The target is the FDX-ACB domain of the phenylalanine--tRNA ligase beta subunit from Leptospira biflexa serovar Patoc.

Target sequence: SHFPQGQLDLSLIMNESDPTESFANLVKTLRIPELESVFVQTIFQGESVGEGKKSVTYRFILMSYDKTFTQDRFKELSDRLVETAKSNGYSLR

Starting antibody Fv, numbered sequentially along each chain: VH: EVQLVQSGAEVKKPGSSVKVSCKASGYIDDDYIVSWVRQAPGQGLEWMGEIINVLGLTYYAQKFQGRVTITADESTSTAYMELSSLRSEDTAVYYCARYLLGARRGVAYWGQGTLVTVSS VL: NFMLTQPHSVSESPGKTVTISCTRSSGSIRDTTLQWYQQRPGSAPTTVIYRLILRASGVPDRFSGSIDSSSNSASLTISGLKTEDEADYYCQSYAIGSLPHVFGGGTKLTVL

In silico complex, binder last:
């Protein structure tokens, strides 16, 4: 049998002038084995985000390479990405 | 595929500096890091530092902090590593390696190595 | 930080299978990517395995990588050994949130 790809979305609030690729490039340096790709899914502006701000949704495609890829591991990877965003000055939506 | 060609072997006196170049030819459709790794005769691989172009950042191993400088010239596709205050224990083959950052993250293309011999 | 421990040497006959281990001293073996490099005498290293278990382009499928969380180790397995496989093999990884590369000490494979 096969194990399907996992997927995470993370929405960050940033200034509308901030380059969206900065966070994606930072994530690539984290050495996460399961991470297959990261890309911008959507960009949103509106009342809930604030003037001069944008919400950027990043999509992470994850693949497990052994049978121990679990919901605990998935949560661990999600927490790692959230902490990376916070540590680098991003707000989560 | 990309090929990395390093500058030629050097013989240096203690206390001097050496600057090794690493020129890439060919194209990689992926972001990358340029890392420098050395290998003393009969010994294993030792990481020295790297430059991460997409972040504009340079990092050095603690052991070499203050003696090593890593730079890159994107217009010539050439990276450089300069090691100062050379000692005999710095005799080694110095390698550059381009590590990919995308889906093939961890794949590295290595230069041929540059022998630096430090002797009186 | 942590250490990656490899056996100093292993040997086996042509056509047989050998496994080279790489044990991580602290933190989980799967926390970050782990690579295997092959270095023949007088040559630069080349990538055999990346991201724990994936074969680099051009590497024969008789080379395989695996991890074992219970022993906190990675393994490089080479089946159908050929004399050309005689080389030094290094594992390499990283700590979480760390940029320094950590190399194992290397394993000399002899094919007799």
């Amino acid at each position: 049998s096969h194990f399907p790809q996992g997927q995470l979305d993370l929405s960050l609030i940033m200034n509308e002038s901030d380059p969206t690729e900065s966070f994606a490039n930072l994530v690539k340096t984290l050495r996460i084995p399961e991470l297959e790709s990261v890309f911008v899914q959507t960009i949103f502006q509106g009342e809930s985000v604030g003037e001069g701000k944008k919400s950027v949704t990043y999509r992470f495609i994850l693949m497990s390479y052994d049978k121990t890829f679990t919901q605990d591991r998935f949560k661990e990877l999600s927490d790692r990405l959230v902490e990376t965003a916070k540590s680098n000055g991003y707000s989560l939506r | 595929e990309v090929q990395l060609v390093q500058s030629g072997a050097e013989v240096k006196k203690p206390g001097s500096s050496v600057k090794v170049s690493c020129k890439a030819s060919g194209y990689i459709d992926d972001d990358y890091i340029v890392s420098w790794v050395r290998q003393a005769p009969g010994q294993g691989l030792e990481w020295m530092g790297e430059i991460i172009n997409v972040l504009g950042l340079t990092y050095y191993a603690q052991k070499f902090q203050g003696r090593v400088t890593i730079t890159a010239d994107e217009s010539t596709s050439t990276a450089y590593m300069e090691l100062s205050s050379l000692r005999s224990e710095d005799t080694a083959v110095y390698y550059c390696a381009r590590y990919l950052l995308g889906a093939r993250r961890g794949v590295a293309y290595w230069g041929q190595g540059t022998l630096v011999t430090v002797s009186s | 930080n942590f250490m990656l421990t490899q056996p100093h040497s292993v040997s086996e006959s042509p056509g047989k299978t050998v496994t080279i281990s790489c044990t991580r001293s602290s933190g989980s073996i799967r926390d970050t990517t782990l690579q295997w490099y092959q270095q023949r005498p007088g040559s630069a290293p080349t990538t055999v395995i990346y991201r724990l278990i994936l074969r680099a382009s051009g590497v024969p499928d008789r080379f395989s990588g695996s991890i074992d969380s219970s022993s906190n180790s990675a393994s490089l397995t080479i089946s159908g050994l050929k004399t050309e496989d005689e080389a030094d093999y290094y594992c390499q990884s990283y700590a979480i949130g760390s940029l320094p590369h950590v190399f194992g000490g290397g394993t000399k494979l002899t094919v007799l």

All structures and outcomes are computed, not measured, with each change judged by a structure prediction model's interface score.

## Candidate 1

What comes of serine in place of heavy Gly56 and threonine in place of light Arg30?

Prediction: The candidate is superior by the score and becomes the running best. Light Arg30 forms a salt bridge with target Asp66 but sits beside the like-charged target Arg73. Threonine gives up the bridge, keeps the backbone hydrogen bond to Arg73, and packs against and hydrogen-bonds to target Tyr65. Less repulsion may help, though the two substitutions are not tested apart. Heavy position 56 has no steady contact either way.

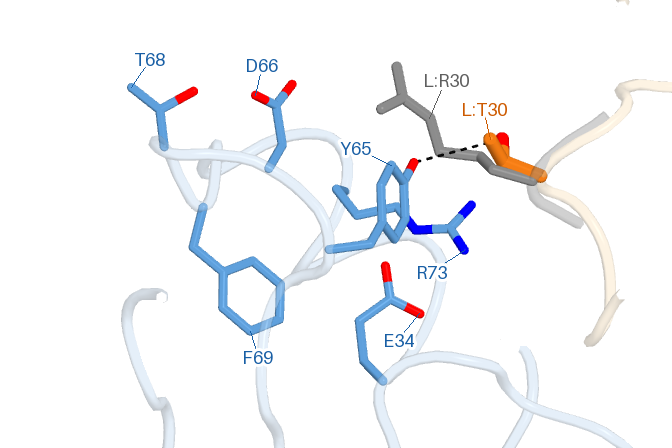
Threonine (orange) in place of light Arg30 (gray), with target residues including Tyr65, Asp66 and Arg73 in blue. In every panel, a dashed line is a polar contact in that particular model; the description keeps to bonds found in a majority of the models.

## Candidate 2

How does the design fare with arginine in place of heavy Ala103 and glutamine in place of light Tyr94?

Prediction: It is expected to be a weaker binder. The arginine gains a salt bridge with target Glu36, and the glutamine hydrogen-bonds to target Arg31 while still lying against it. Losing the aromatic ring there, or light Thr33's contact with target Pro33, may outweigh these gains.

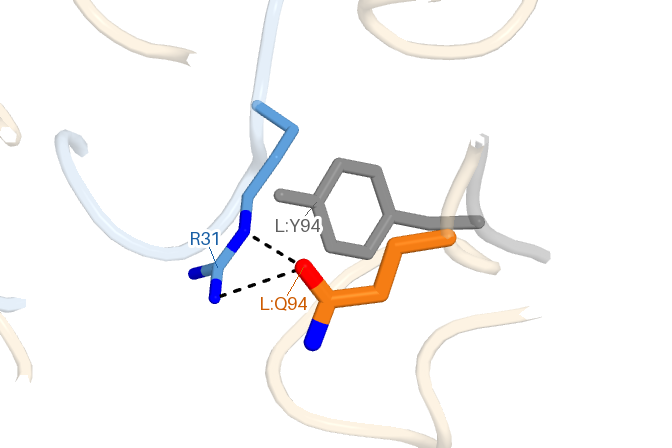
Glutamine in place of light Tyr94, beside target Arg31.

## Candidate 3

What about glutamine in place of heavy Glu50 and phenylalanine in place of light Thr30?

Prediction: Predicted binding is far weaker. The substitutions remove the charge that pairs with target Arg31 and the hydroxyl beside target Tyr65. The complex cannot be modelled with confidence, so the new contacts are unknown.

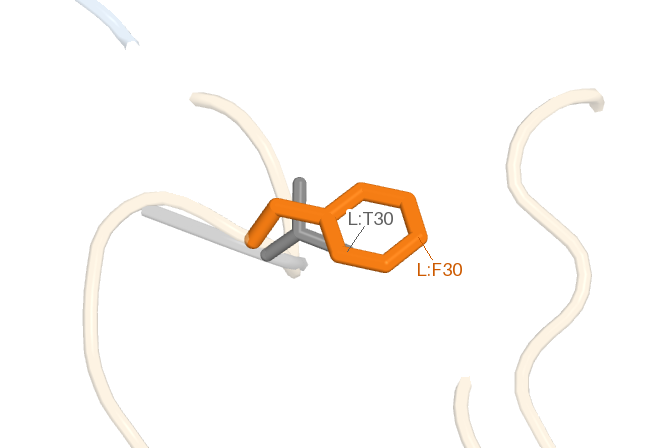
Phenylalanine in place of light Thr30, with the old binder laid onto the new pose and no target residue near enough to draw.

## Candidate 4

What does tyrosine in place of light Thr30 do alone?

Prediction: The design is predicted to bind much more weakly. Tyrosine hydrogen-bonds to target Asp66 but loses threonine's contacts with target Tyr65, which light Arg51 and Leu54 now touch. The ring may be too bulky to sit where threonine does.

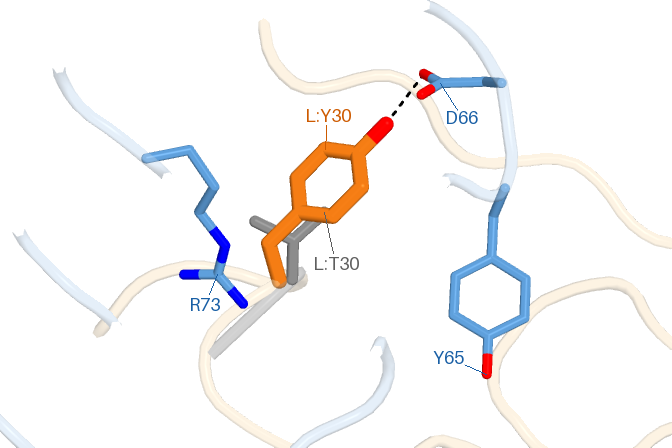
Tyrosine in place of light Thr30, with target Tyr65, Asp66 and Arg73.

## Candidate 5

What follows from valine in place of heavy Leu55, glutamate in place of light Thr30 and glutamine in place of light Leu99?

Prediction: Predicted binding is reduced. Glutamate keeps threonine's contacts and adds a salt bridge with target Lys67. Valine, however, reaches only Asn25 of the target's Asn25 and Thr29, and glutamine loses leucine's faint contacts with target Thr29 and Arg31. Thinner packing on this helix may be the cost.

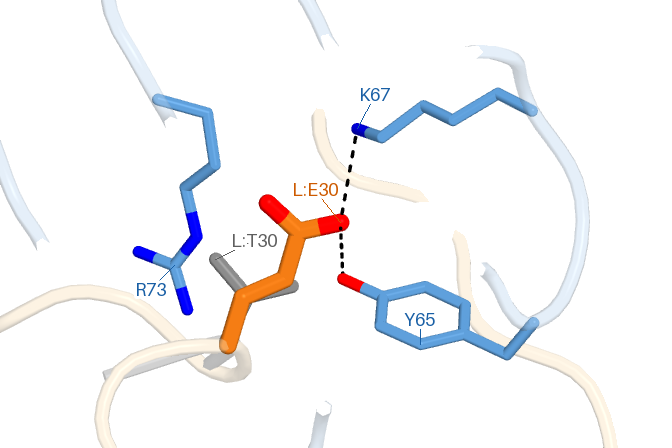
Glutamate in place of light Thr30, with target Tyr65, Lys67 and Arg73.

## Candidate 6

What happens with aspartate in place of heavy Arg105 and threonine in place of light Ser98?

Prediction: Predicted binding is essentially unchanged, and candidate 1 remains the running best. Arginine's hydrogen bonds to the backbone of target Ile32 and Leu35 give way to a salt bridge between aspartate and target Arg31, perhaps an even trade. Light position 98 loses only a glancing contact.

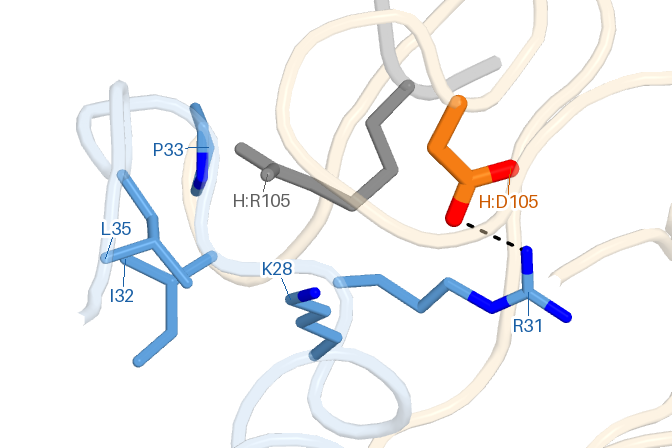
Aspartate in place of heavy Arg105, near target Arg31, Ile32 and Leu35.

## Candidate 7

How does proline in place of light Thr33 compare?

Prediction: It is far inferior by the score. Proline still rests on target Arg31 and Pro33, but the backbone-to-backbone hydrogen bond with Arg31 disappears. Proline has no amide hydrogen and restricts the loop's shape, either of which could explain the loss.

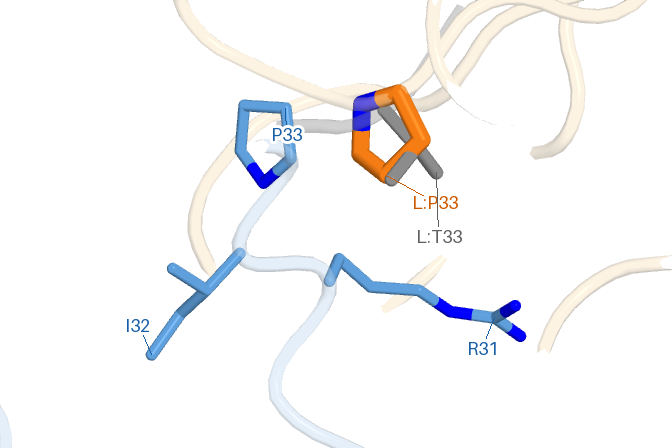
Proline in place of light Thr33, with target Arg31, Ile32 and Pro33.

## Candidate 8

What results from phenylalanine in place of heavy Tyr32, isoleucine in place of heavy Val54 and phenylalanine in place of light Leu54?

Prediction: Predicted binding is slightly stronger, and all three pass into the running best. Light Phe54 lies against target Phe3 and Met63, a hydrophobic pair that leucine does not steadily reach. Heavy Ile54 keeps valine's packing on target Asn25 and adds a backbone hydrogen bond. Either could contribute, while heavy position 32 has no lasting contact before or after.

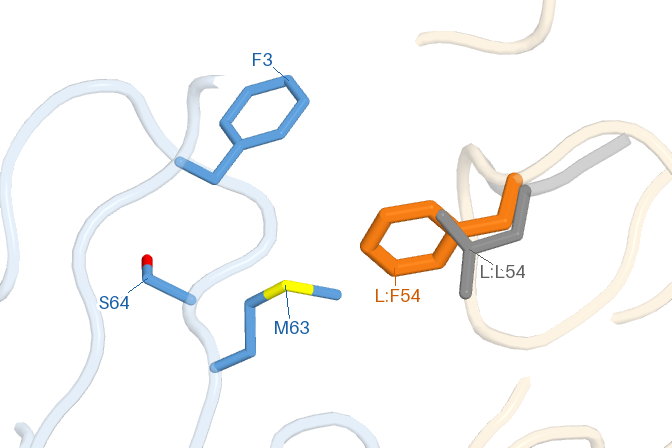
Phenylalanine in place of light Leu54, with target Phe3, Met63 and Ser64.

## Candidate 9

What is the effect of histidine in place of light Leu99?

Prediction: The candidate is about level by the score and is not kept. Leucine has no steady contact and histidine only grazes target Thr29, suggesting a peripheral position.

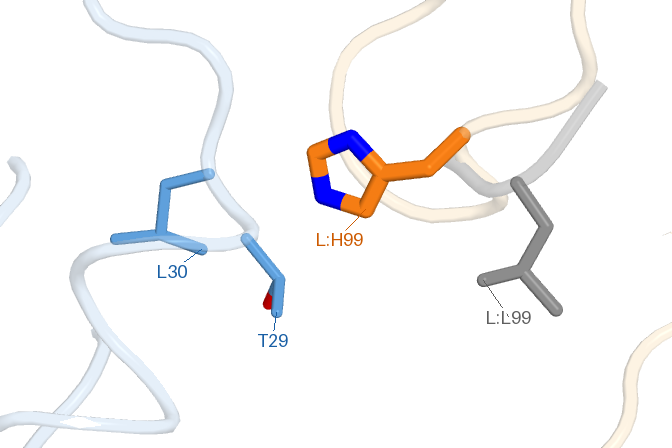
Histidine in place of light Leu99, near target Thr29 and Leu30.

## Candidate 10

What about phenylalanine in place of light Leu52 and isoleucine in place of light Phe54?

Prediction: This is expected to be a much weaker binder. Light Phe52 touches target Pro33 and Tyr65 just as leucine does, but light Ile54 loses target Phe3 and Met63. A ring at the first position seems not to compensate for uncovering that hydrophobic patch.

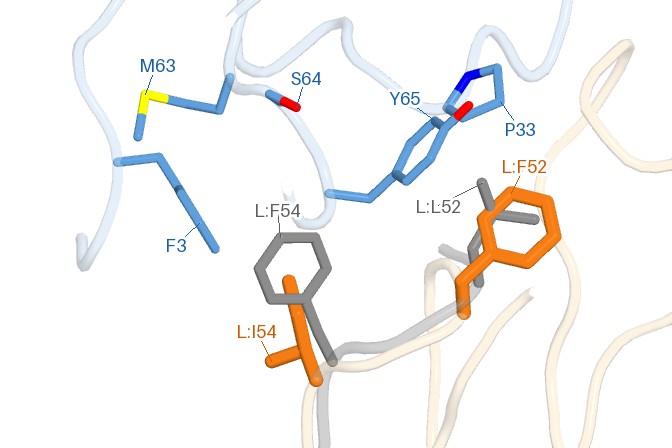
Phenylalanine in place of light Leu52 and isoleucine in place of light Phe54, with target Phe3, Pro33, Met63 and Tyr65.

## Candidate 11

How do lysine in place of heavy Ala103, glutamine in place of light Thr32 and tyrosine in place of light Ile96 fare?

Prediction: Together they are inferior by the score. Lysine packs against target Glu36, glutamine retains the contact with target Arg31, and tyrosine loses a faint one with target Arg80. Light Phe54 also leaves target Phe3 and Met63, so the cost may be indirect.

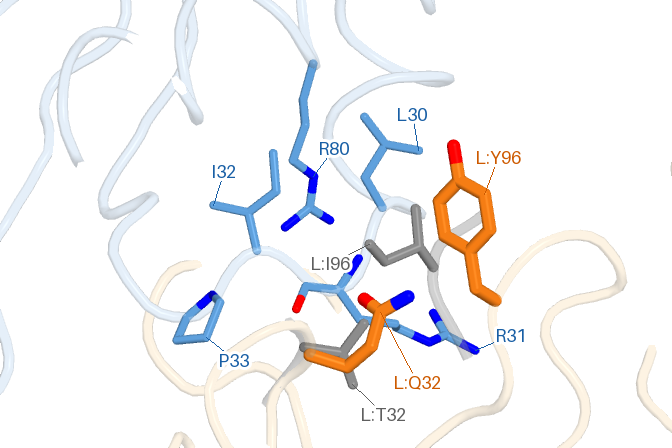
Glutamine in place of light Thr32 and tyrosine in place of light Ile96, near target Arg31 and Arg80.

## Candidate 12

What comes of valine in place of heavy Ile54 and tryptophan in place of light His101?

Prediction: Predicted binding is weaker. Valine loses the backbone hydrogen bond to target Asn25 and hardly reaches it, while heavy Leu55 leaves target Leu26 and Thr29. Tryptophan loses histidine's marginal contact with target Arg31. A looser hold on the helix is a plausible cause.

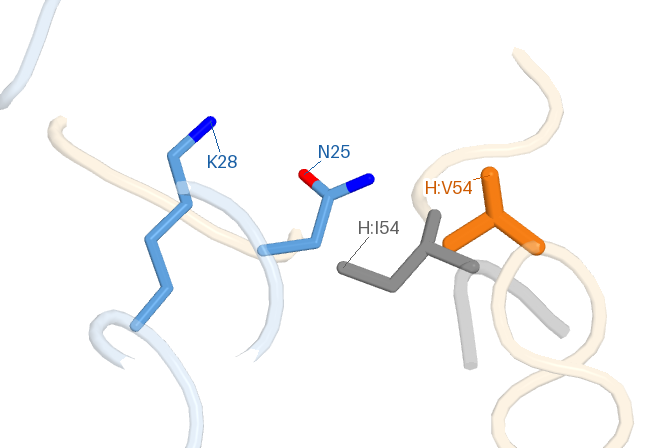
Valine in place of heavy Ile54, with target Asn25 and Lys28.

## Candidate 13

What happens with aspartate in place of heavy Arg105, arginine in place of light Thr30 and isoleucine in place of light Thr32?

Prediction: Predicted binding is greatly reduced. No reliable pose emerges to show what becomes of the contacts with target Arg31, Leu35 and Tyr65. Candidate 6 tolerates the same aspartate, which casts suspicion on the light substitutions or the combination.

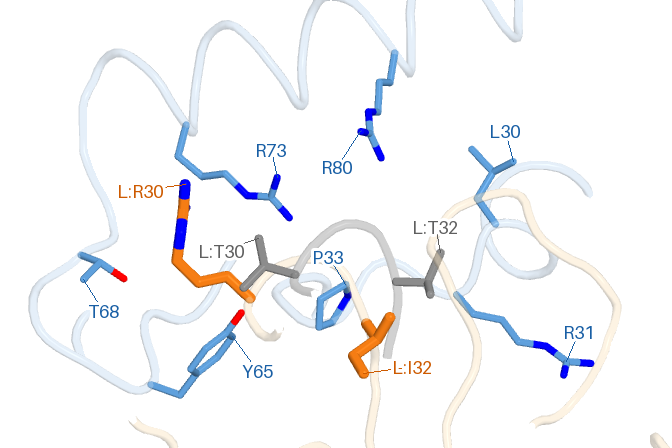
Arginine in place of light Thr30 and isoleucine in place of light Thr32, with target Arg31, Tyr65 and Arg73.

## Candidate 14

What does threonine in place of heavy Leu55 do?

Prediction: The design is predicted to bind more weakly. Leucine spans Asn25, Leu26 and Thr29 on the target helix, whereas threonine holds none of them steadily. It is probably too short and polar for this surface.

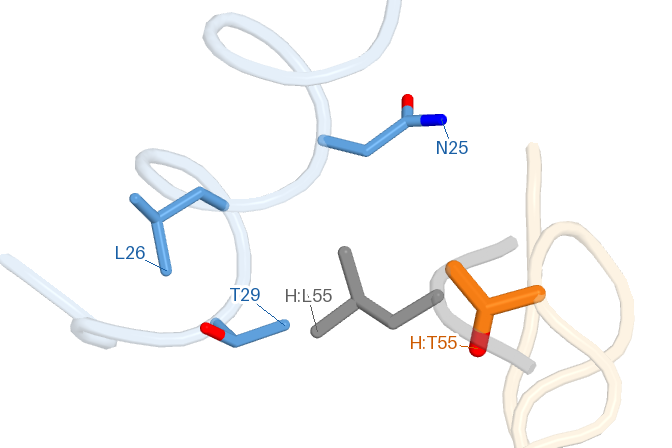
Threonine in place of heavy Leu55, with target Asn25, Leu26 and Thr29.

## Candidate 15

How does asparagine in place of heavy Arg105 compare?

Prediction: Predicted binding is improved over candidate 8, making this the running best. Arginine bonds to the backbone of target Ile32 and Leu35 but lies against the positive target Arg31. Asparagine instead hydrogen-bonds to Arg31 and the backbone of target Lys28, and heavy Ala103 gains a backbone-to-backbone bond with target Glu36. A short, neutral amide seems to suit this basic stretch, even though heavy Glu50 loses its salt bridge with Arg31.

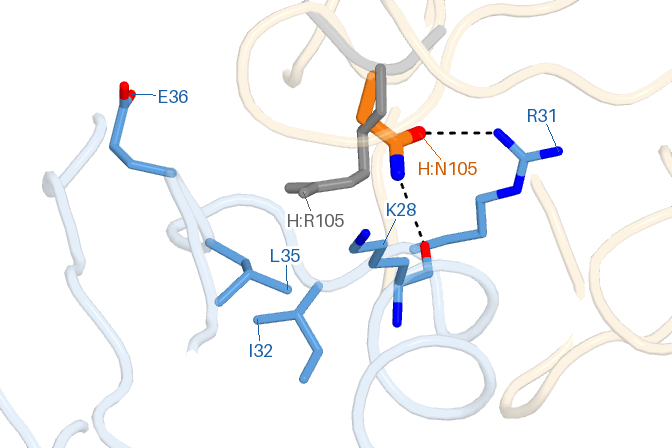
Asparagine in place of heavy Arg105, near target Lys28, Arg31, Leu35 and Glu36.

## Candidate 16

What follows from tyrosine in place of heavy Leu55, glutamine in place of light Asp31 and methionine in place of light Arg51?

Prediction: A far weaker binder is expected. The light substitutions remove the charges that pair with target Arg80 and Glu36, respectively, and tyrosine enlarges a residue that fits against the target helix. The modelled pose is too uncertain to show which matters most.

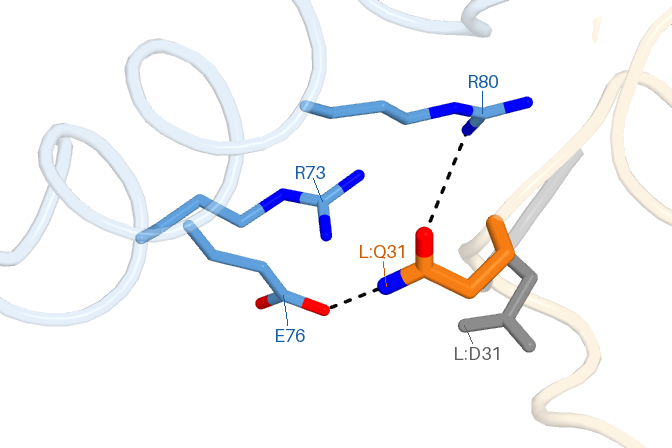
Glutamine in place of light Asp31, with target Arg73, Glu76 and Arg80.

## Candidate 17

What results from aspartate in place of heavy Leu101, histidine in place of heavy Gly102 and glutamate in place of light Gly97?

Prediction: By the score, the result is far inferior. The original residues only skim the target. Histidine now packs against target Lys28, but neither acid finds a steady partner. Heavy Asp31 loses its salt bridge with Lys28, and heavy Ala103 its bond with target Glu36. Replacing two glycines may distort the loops.

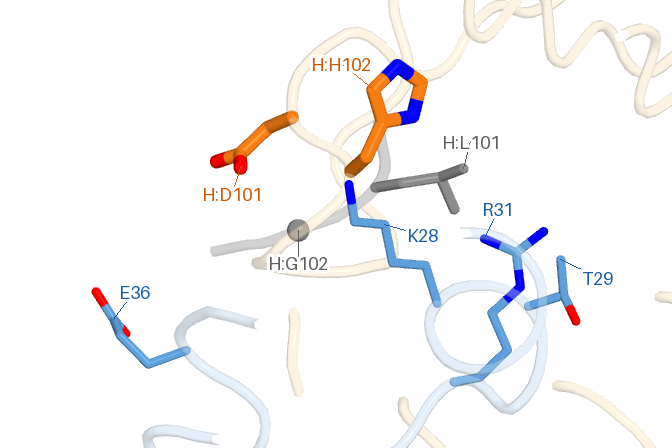
Histidine in place of heavy Gly102 and aspartate in place of heavy Leu101, near target Lys28, Thr29, Arg31 and Glu36.

## Candidate 18

What about proline in place of heavy Ala103 and aspartate in place of light Thr33?

Prediction: Predicted binding is much weaker. Proline loses alanine's backbone hydrogen bond with target Glu36. Aspartate keeps the backbone bond with target Arg31 but no longer rests on target Pro33. Either loss could contribute.

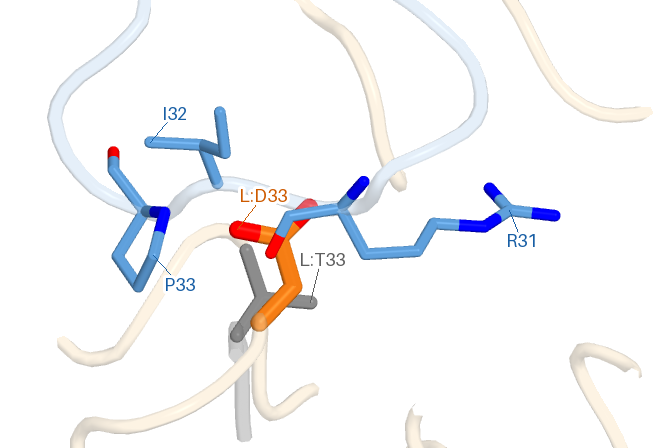
Aspartate in place of light Thr33, with target Arg31, Ile32 and Pro33.

## The resulting design

Candidate 15 is the overall best and is predicted to bind far more tightly than the start. It carries heavy Phe32, Ile54, Ser56 and Asn105, with light Thr30 and Phe54.

Final sequence: VH: EVQLVQSGAEVKKPGSSVKVSCKASGYIDDDFIVSWVRQAPGQGLEWMGEIINILSLTYYAQKFQGRVTITADESTSTAYMELSSLRSEDTAVYYCARYLLGARNGVAYWGQGTLVTVSS VL: NFMLTQPHSVSESPGKTVTISCTRSSGSITDTTLQWYQQRPGSAPTTVIYRLIFRASGVPDRFSGSIDSSSNSASLTISGLKTEDEADYYCQSYAIGSLPHVFGGGTKLTVL

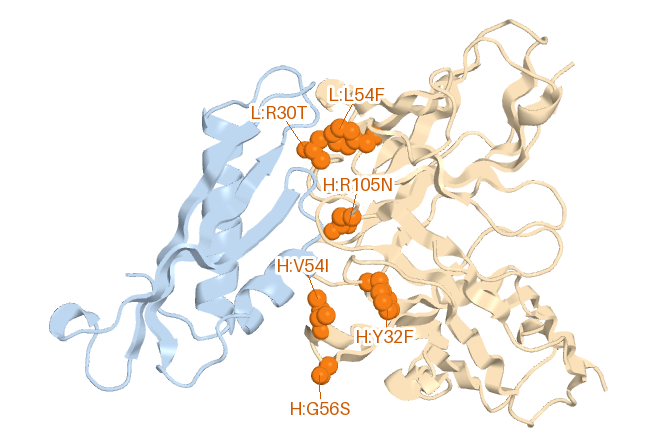
The whole final complex, with the target pale blue, the binder pale orange and side chains that differ from the start as orange spheres.

## What does this target want from a binder?

The predictions favor surrounding target Arg31 with neutral, polar residues: heavy Asn105 and light Thr32, Thr33 and Tyr94. Further along the target, Glu36 takes a salt bridge from light Arg51 and a backbone hydrogen bond from heavy Ala103. Aspartates at heavy and light position 31 pair with target Lys28 and Arg80, respectively.

They also favor hydrophobic cover in two places. The large aliphatic heavy Ile54 and Leu55 lie on the target helix from Asn25 to Thr29. Light Leu52, Ile53 and the aromatic Phe54 cover target Pro33, Tyr65, Phe3 and Met63. Beside target Tyr65 and Arg73, light position 30 does best with a small, uncharged threonine.

Single substitutions argue against tyrosine at light 30, proline at light 33 and threonine at heavy 55. With less certainty, because the changes come in groups, the predictions also disfavor proline at heavy 103, replacing heavy Gly102 and light Gly97, and removing the charges of light Asp31 and Arg51.